Q: A lone glutamate sits among the greasy and basic side chains of a helical site on the DRBM domain-containing protein from Pleosporales. That protein is the target for an 80-residue minibinder.

Target sequence: MTERTRTRREPLPNLRGEDETEIQLLTQLIESGAWMLSPLRPPTCVIGRIPPEEVTDGGPKYCVSLYSMGNGGVKGLDSGPKHGLTRKEALSKLLFQVETELGRMMITDKREKREREEVRDREERRAGGSGNN

Starting binder: MEDKPSAEELKEIVEELNEKAKAAGLKIEVEESEDRGVLVEIKNKKGTYILRAFFPYEDPDYYFVVRIDGNSLTIYLKKR

In silico complex, binder last:
Amino acid sequence: MTERTRTRREPLPNLRGEDETEIQLLTQLIESGAWMLSPLRPPTCVIGRIPPEEVTDGGPKYCVSLYSMGNGGVKGLDSGPKHGLTRKEALSKLLFQVETELGRMMITDKREKREREEVRDREERRAGGSGNN
Amino acid sequence: MEDKPSAEELKEIVEELNEKAKAAGLKIEVEESEDRGVLVEIKNKKGTYILRAFFPYEDPDYYFVVRIDGNSLTIYLKKR
Repeated sequence: MTERTRTRREPLPNLRGEDETEIQLLTQLIESGAWMLSPLRPPTCVIGRIPPEEVTDGGPKYCVSLYSMGNGGVKGLDSGPKHGLTRKEALSKLLFQVETELGRMMITDKREKREREEVRDREERRAGGSGNN
Repeated sequence: MEDKPSAEELKEIVEELNEKAKAAGLKIEVEESEDRGVLVEIKNKKGTYILRAFFPYEDPDYYFVVRIDGNSLTIYLKKR
């Protein structure tokens, strides 16, 4: 039987180029930032390719999302898929969302810390402080 | 809704980040964005990113100006 493989397997992408170094950097930044946002389990950035038969003209070819095994997603982050014509584009969108949530978290943390210090200082003045540091 | 920081509040936050980065021997870069925000990048000596955070802000009176003067990063607010 001269059965042809009814579909040729698509070649694996070249994972050794300079593009792959940039993809790895973007992925690491996304995962590191997402961990800071949610100290649950280390999230994994998952890159998917949209099947060629589902790609529309001018539509996205790649999607990326954050995946975490455990009690839920990354807190305060919409971890749904980001789409792009390239892996870099999709990853850049997700990275920007992570960067923005990190900034928001830092602002909130600073405001809360300042409030706690003001309360503590007020209580120490009432207690008279015995000279202990 | 949570308030976005004023330009003054953001300046304080970024100045604190700059001091921490300097104490740790890290490099900080600050870039103003057309989206009315500030991107802060902190890298090690090898150029590896340690932190990238974007800070949106809203301030009708002032905007953020970053100046590099030698090895110093100076942040000041300018009236609109």

How do the two meet?

A: Every structure and binding outcome here is computed, not measured. The binder's third strand lies along target Glu99, Gly103 and Met106, while its first helix faces target Ile107, Lys110, Arg111 and Arg114. Each mutant edits the binder and is compared with the working design, the best so far.

Q: What does proline in place of Tyr49 do, in the loop before the third strand?

A: Predicted affinity rises, and this becomes the working design. Proline keeps tyrosine's packing against target Leu25 and Leu29, perhaps while stiffening the loop. Elsewhere, binder Asp3 gains a salt bridge to target Arg104, and binder Leu51 trades target Met106 for Leu102.

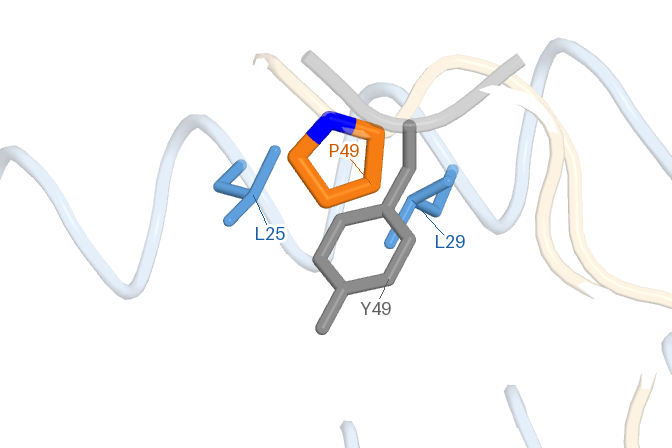
Proline in place of Tyr49 near target Leu25 and Leu29, with the old side chain gray, the new one orange and target residues blue. These views use one predicted model apiece and draw its polar contacts as dashes; the text counts only contacts that most of the models share.

Q: And aspartate in place of Glu12, on the first helix?

A: Predicted affinity holds level, so glutamate stays. The shorter acid gives up packing and a salt bridge with target Lys110, which suggests that pairing is dispensable.

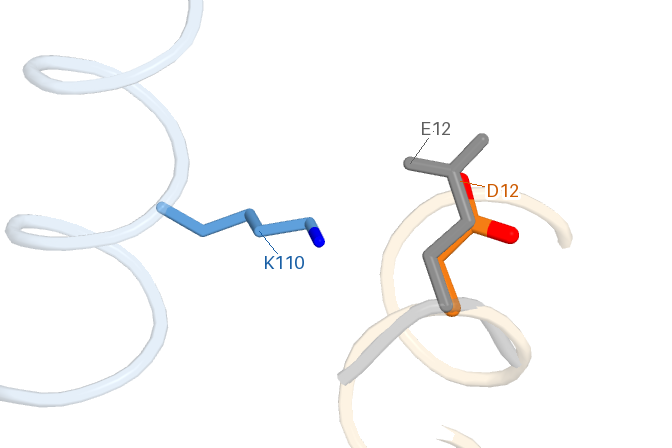
Aspartate in place of Glu12, with target Lys110.

Q: How about glutamate in place of Asp3, arginine in place of Glu12 and tryptophan in place of Glu16?

A: Predicted affinity falls steeply, and no reliable complex emerges. Asp3 had paired with target Arg104, and both glutamates with target Lys110. Stripping acids from beside that lysine and adding a positive charge may be responsible, but the edits cannot be separated.

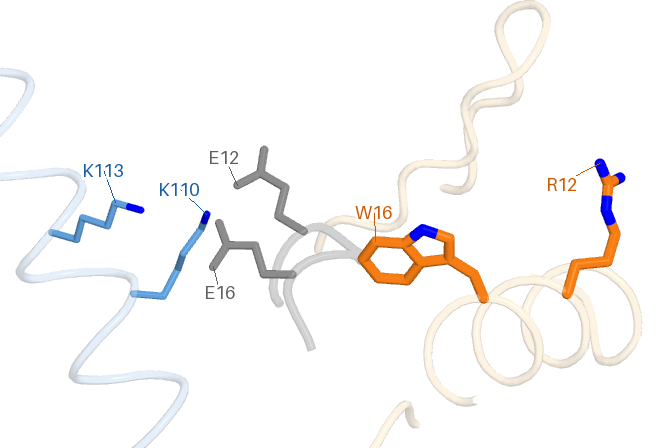
Tryptophan in place of Glu16 and arginine in place of Glu12, overlaid on the earlier pose near target Lys110 and Lys113.

Q: What about leucine in place of Glu9, lysine in place of Ala53 and tyrosine in place of Phe55?

A: This mutant is far inferior by the score, and its placement is uncertain. Leucine cannot reproduce Glu9's salt bridges to target Arg111 and Arg114. The other edits bring polar groups to where the binder met nonpolar target residues, including Met106. Any of them could contribute.

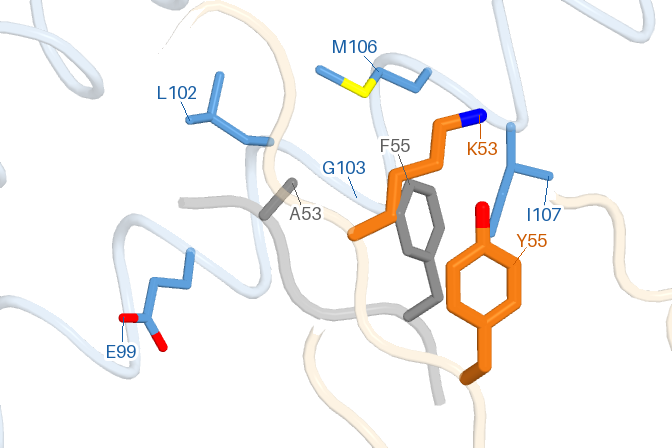
Lysine in place of Ala53 and tyrosine in place of Phe55, overlaid on the earlier pose near target Leu102, Gly103, Met106 and Ile107.

Q: Take valine in place of Arg52, on the third strand.

A: Predicted affinity is much lower. Valine still packs against target Leu29 and rests on Glu99, the site's lone glutamate, but cannot form arginine's salt bridge with it. Leaving that charge unpartnered is the likely cost.

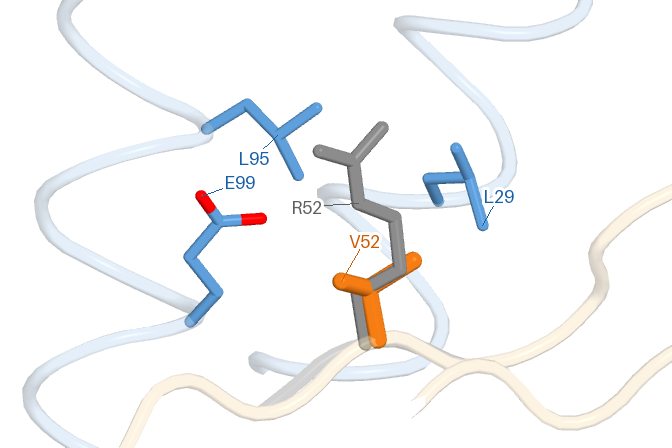
Valine in place of Arg52, with target Leu29, Leu95 and Glu99.

Q: What comes of glutamine in place of Met1, arginine in place of Lys4 and glutamate in place of Pro49?

A: Predicted affinity falls. Position 1 still has no stable partner, and position 4 keeps its backbone hydrogen bond to target Arg111. Glu49 retains target Leu29 but loses Leu25, so a charge beside these leucines is a plausible, unisolated cause.

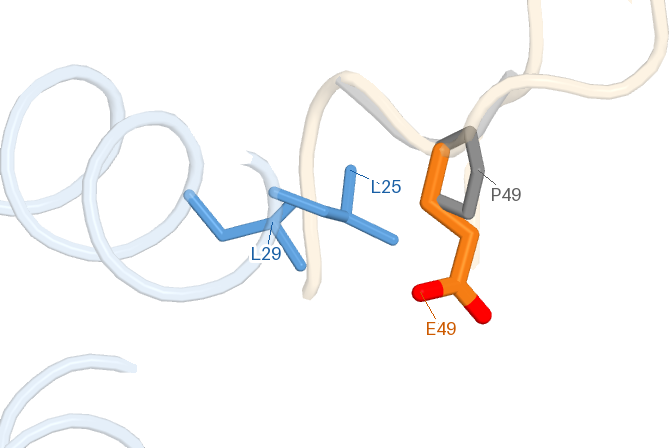
Glutamate in place of Pro49, with target Leu25 and Leu29.

Q: And arginine in place of Glu12, proline in place of Leu51 and leucine in place of Ala53?

A: The result is far inferior by the score, with no dependable binding pose. Proline may distort the strand where Leu51 met target Met36 and Leu102. Leucine may crowd alanine's spot against target Leu102 and Met106, and arginine may repel target Lys110.

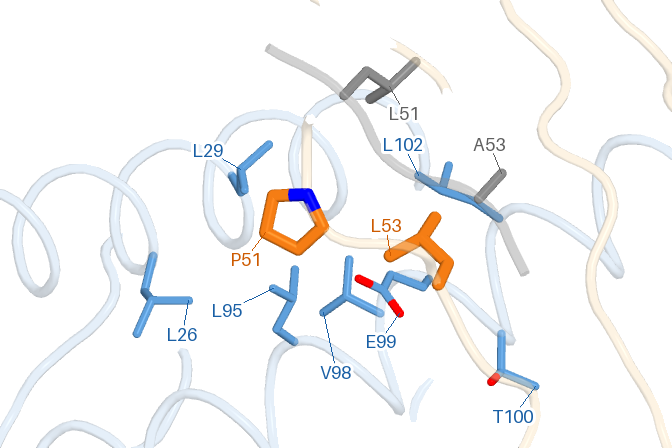
Leucine in place of Ala53 and proline in place of Leu51, overlaid on the earlier pose near target Leu29, Glu99 and Leu102.

Q: What happens with lysine in place of Glu9?

A: Predicted affinity falls sharply, and the complex cannot be modelled with confidence. Glu9 bridged target Arg111 and Arg114, so this single edit probably turns attraction into repulsion.

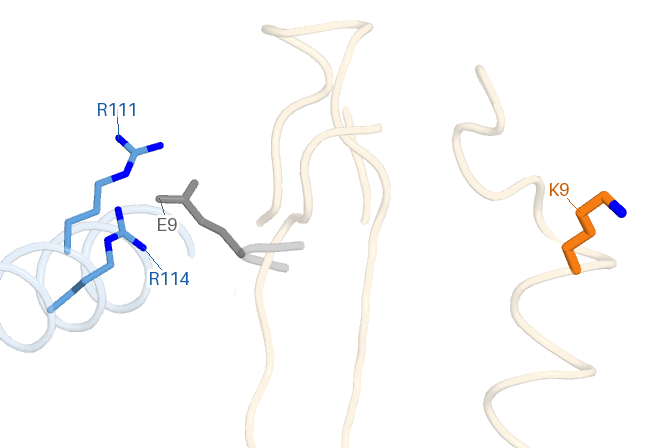
Lysine in place of Glu9, overlaid on the earlier pose near target Arg111 and Arg114.

Q: And isoleucine in place of Glu12?

A: Predicted affinity is essentially unchanged, and the edit is not kept. Isoleucine only grazes target Lys110, where glutamate made a salt bridge. This position apparently manages without an acid.

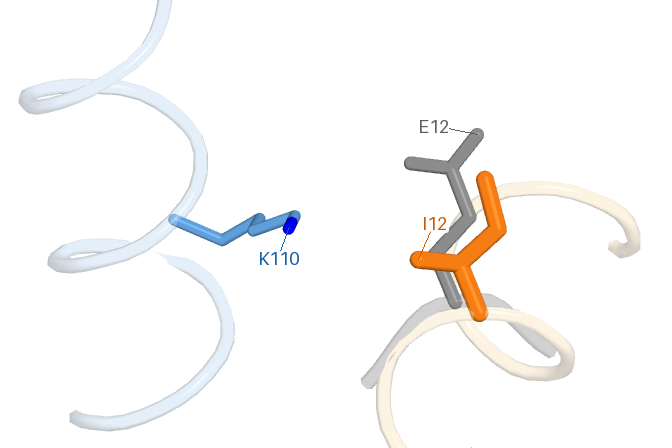
Isoleucine in place of Glu12, with target Lys110.

Q: How does the binder take aspartate in place of Glu16, histidine in place of Leu51 and valine in place of Phe55?

A: Predicted affinity is far lower. Asp16 still pairs with target Lys110, and His51 keeps target Met36 and Leu102, though it is more polar than leucine. Val55 holds target Ile107 but loses Gly103 and Met106, and binder Ala53 also leaves Met106. Thinner nonpolar packing may explain the loss.

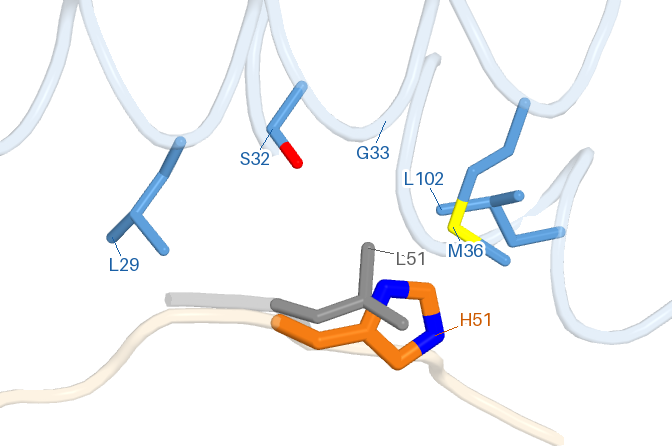
Histidine in place of Leu51, with target Leu29, Met36 and Leu102.

Q: What about aspartate in place of Glu16 alone?

A: It is about equal by the score, so Glu16 stays. Here aspartate has no lasting hold on target Lys110, yet little is lost. That points to the strand edits as the trouble in the previous mutant.

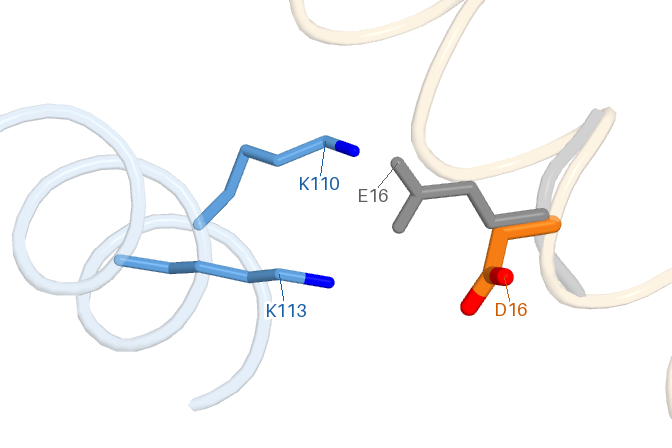
Aspartate in place of Glu16, with target Lys110 and Lys113.

Q: And valine in place of Ile50, on the third strand?

A: Predicted affinity hardly moves, and the working design stands. Isoleucine only brushes target Leu29 and Ser32, and valine brushes Leu29, so the position seems peripheral.

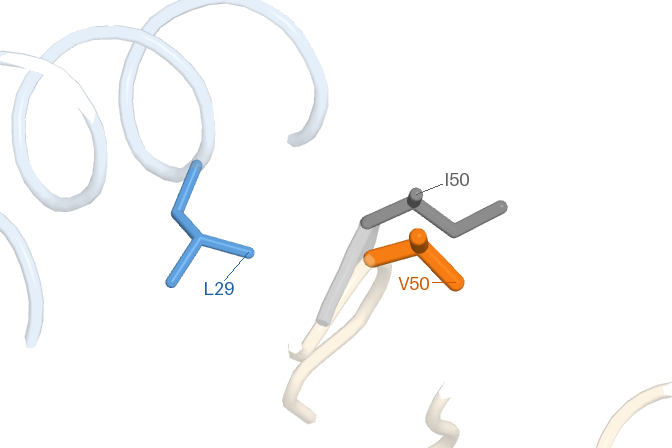
Valine in place of Ile50, with target Leu29.

Q: Suppose we combine serine in place of Met1, valine in place of Ile50 and valine in place of Ala53.

A: Predicted affinity is higher, and all three enter the working design. Val53 meets target Leu102 and Met106 as alanine did, perhaps filling the space better, and valine suits strands. Ser1 newly grazes target Arg111. Val50 was neutral alone, but no edit here can be credited individually.

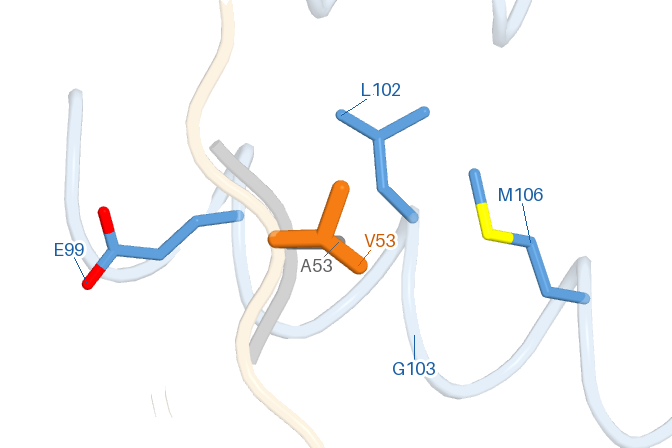
Valine in place of Ala53, with target Glu99, Leu102, Gly103 and Met106.

Q: What of methionine in place of Ile13, isoleucine in place of Val53 and leucine in place of Phe55?

A: That mutant is inferior by the score. Met13 keeps target Met106, Ile107 and Lys110, and Ile53 keeps target Leu102 and Met106. Leu55 retains only target Gly103, losing Met106 and Ile107. The ring's broad coverage may be what is missed, since all three replacements remain greasy.

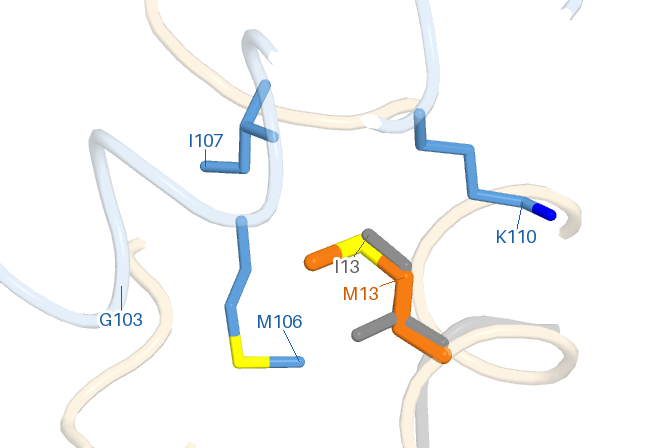
Methionine in place of Ile13, with target Gly103, Met106, Ile107 and Lys110.

Q: And phenylalanine in place of Leu17, on the first helix?

A: Predicted affinity falls a long way. The ring touches target Met106 as leucine did, but binder Ile13 loses its contact there. The extra bulk probably disturbs a close fit.

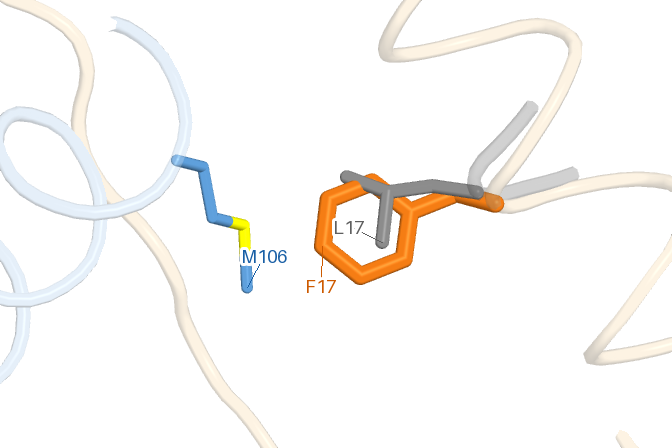
Phenylalanine in place of Leu17, with target Met106.

Q: How about phenylalanine in place of Leu39, on the second strand, with threonine in place of Val53 and valine in place of Phe55?

A: Predicted affinity is much lower. Phe39 packs against target Phe96 and Glu99, and Thr53 adds hydrogen bonds to the target backbone at Glu99 and Gly103. But Val55 again loses target Gly103 and Met106. The new contacts may not make up for that, or may themselves fit poorly.

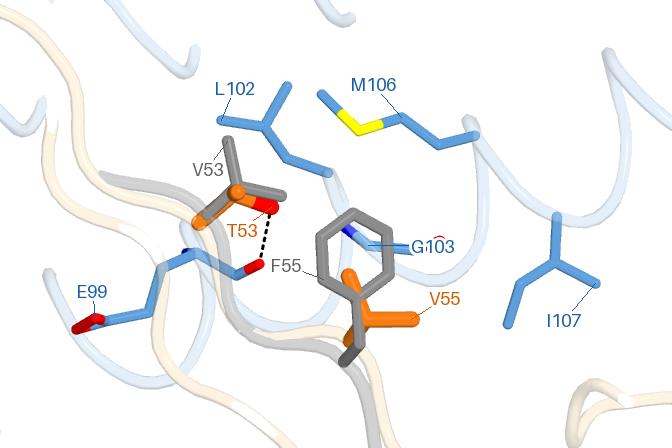
Threonine in place of Val53 and valine in place of Phe55, with target Glu99, Gly103, Met106 and Ile107.

Q: What does leucine in place of Asn18 do, on the first helix?

A: Predicted affinity rises, and the edit is carried forward. Neither residue has a steady target contact, so the effect looks indirect: leucine favors helices and may steady the fold. Binder Asp3, Arg52 and Pro56 gain packing against target Arg104, Glu99 and Thr100, respectively.

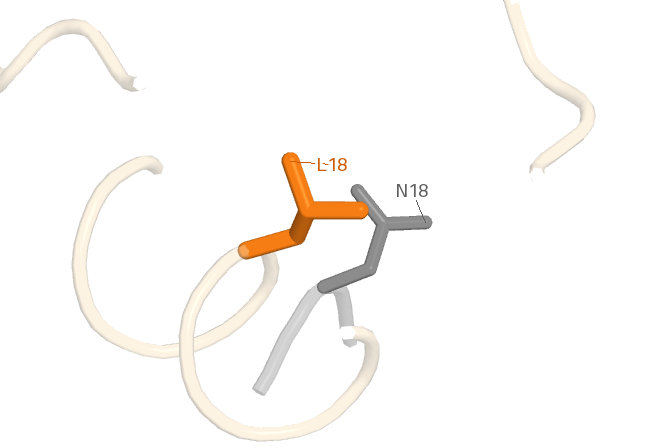
Leucine in place of Asn18, with no target residue near enough to draw.

Q: And methionine in place of Ser1, tyrosine in place of Pro49 and proline in place of Glu58?

A: The mutant is far inferior by the score. Tyr49 keeps target Leu29 but loses Leu25, and binder Pro56 leaves target Thr100. Met1 only skims target Arg111, and position 58 has no steady partner either way. Undoing the earlier gain at 49 may contribute, though these contacts hardly explain so large a drop.

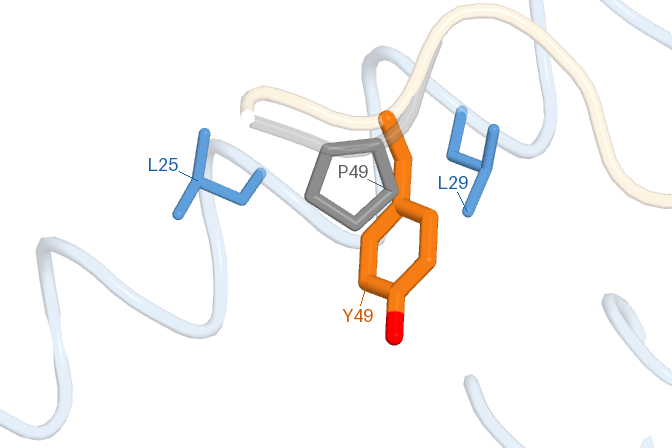
Tyrosine in place of Pro49, with target Leu25 and Leu29.

Q: What about proline in place of Lys4, in the N-terminal loop?

A: Predicted affinity stays about the same, so lysine remains. The hydrogen bond to target Arg111 survives, as it uses the binder's backbone. Binder Asp3 leaves target Arg104 for Arg111 at no evident cost.

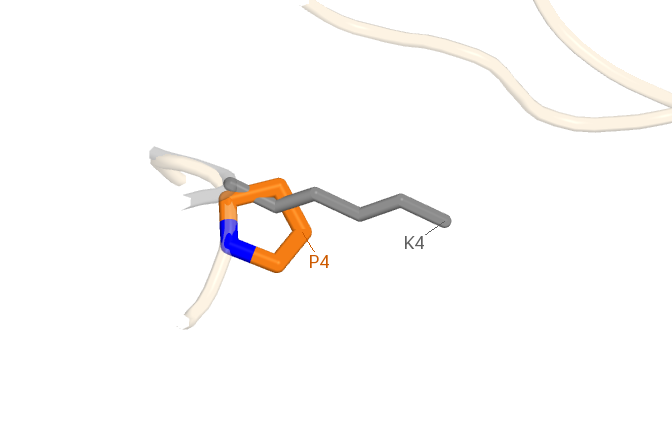
Proline in place of Lys4, with no target residue near enough to draw.

Q: Which design comes out best overall?

A: The one carrying Ser1, Leu18, Pro49, Val50 and Val53. Its predicted affinity is far higher than the starting binder's, and its interface is modelled with confidence.

Final binder: SEDKPSAEELKEIVEELLEKAKAAGLKIEVEESEDRGVLVEIKNKKGTPVLRVFFPYEDPDYYFVVRIDGNSLTIYLKKR

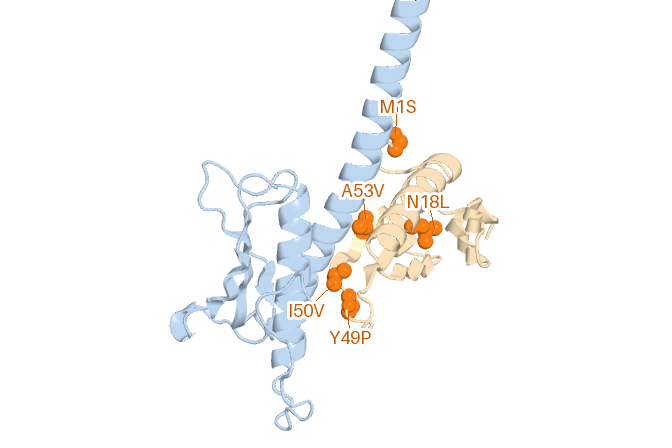
The final complex, with the target pale blue, the binder pale orange and side chains that differ from the start as orange spheres.

Q: So what does this target want from a binder?

A: The predictions favor a snug nonpolar center flanked by complementary charges. Binder Ile13, Leu17, Val53 and Phe55 gather around target Met106, Leu51 meets target Met36, and Phe54 covers target Phe96 and Thr100 while hydrogen bonding to the Glu99 backbone. The clearest charge preferences are an acid at binder position 9, facing target Arg111 and Arg114, and arginine at 52, facing target Glu99. Proline is favored at 49, beside the target's leucines, and leucine at 18, away from the interface. Binder positions 4, 12, 16 and 50 tolerate the single edits tried.

The predictions disfavor reversing the charge at 9, removing it at 52 and enlarging Leu17 to a ring. Replacing Phe55, or putting large or polar residues at 53, also looks risky, though those edits appear only in combinations.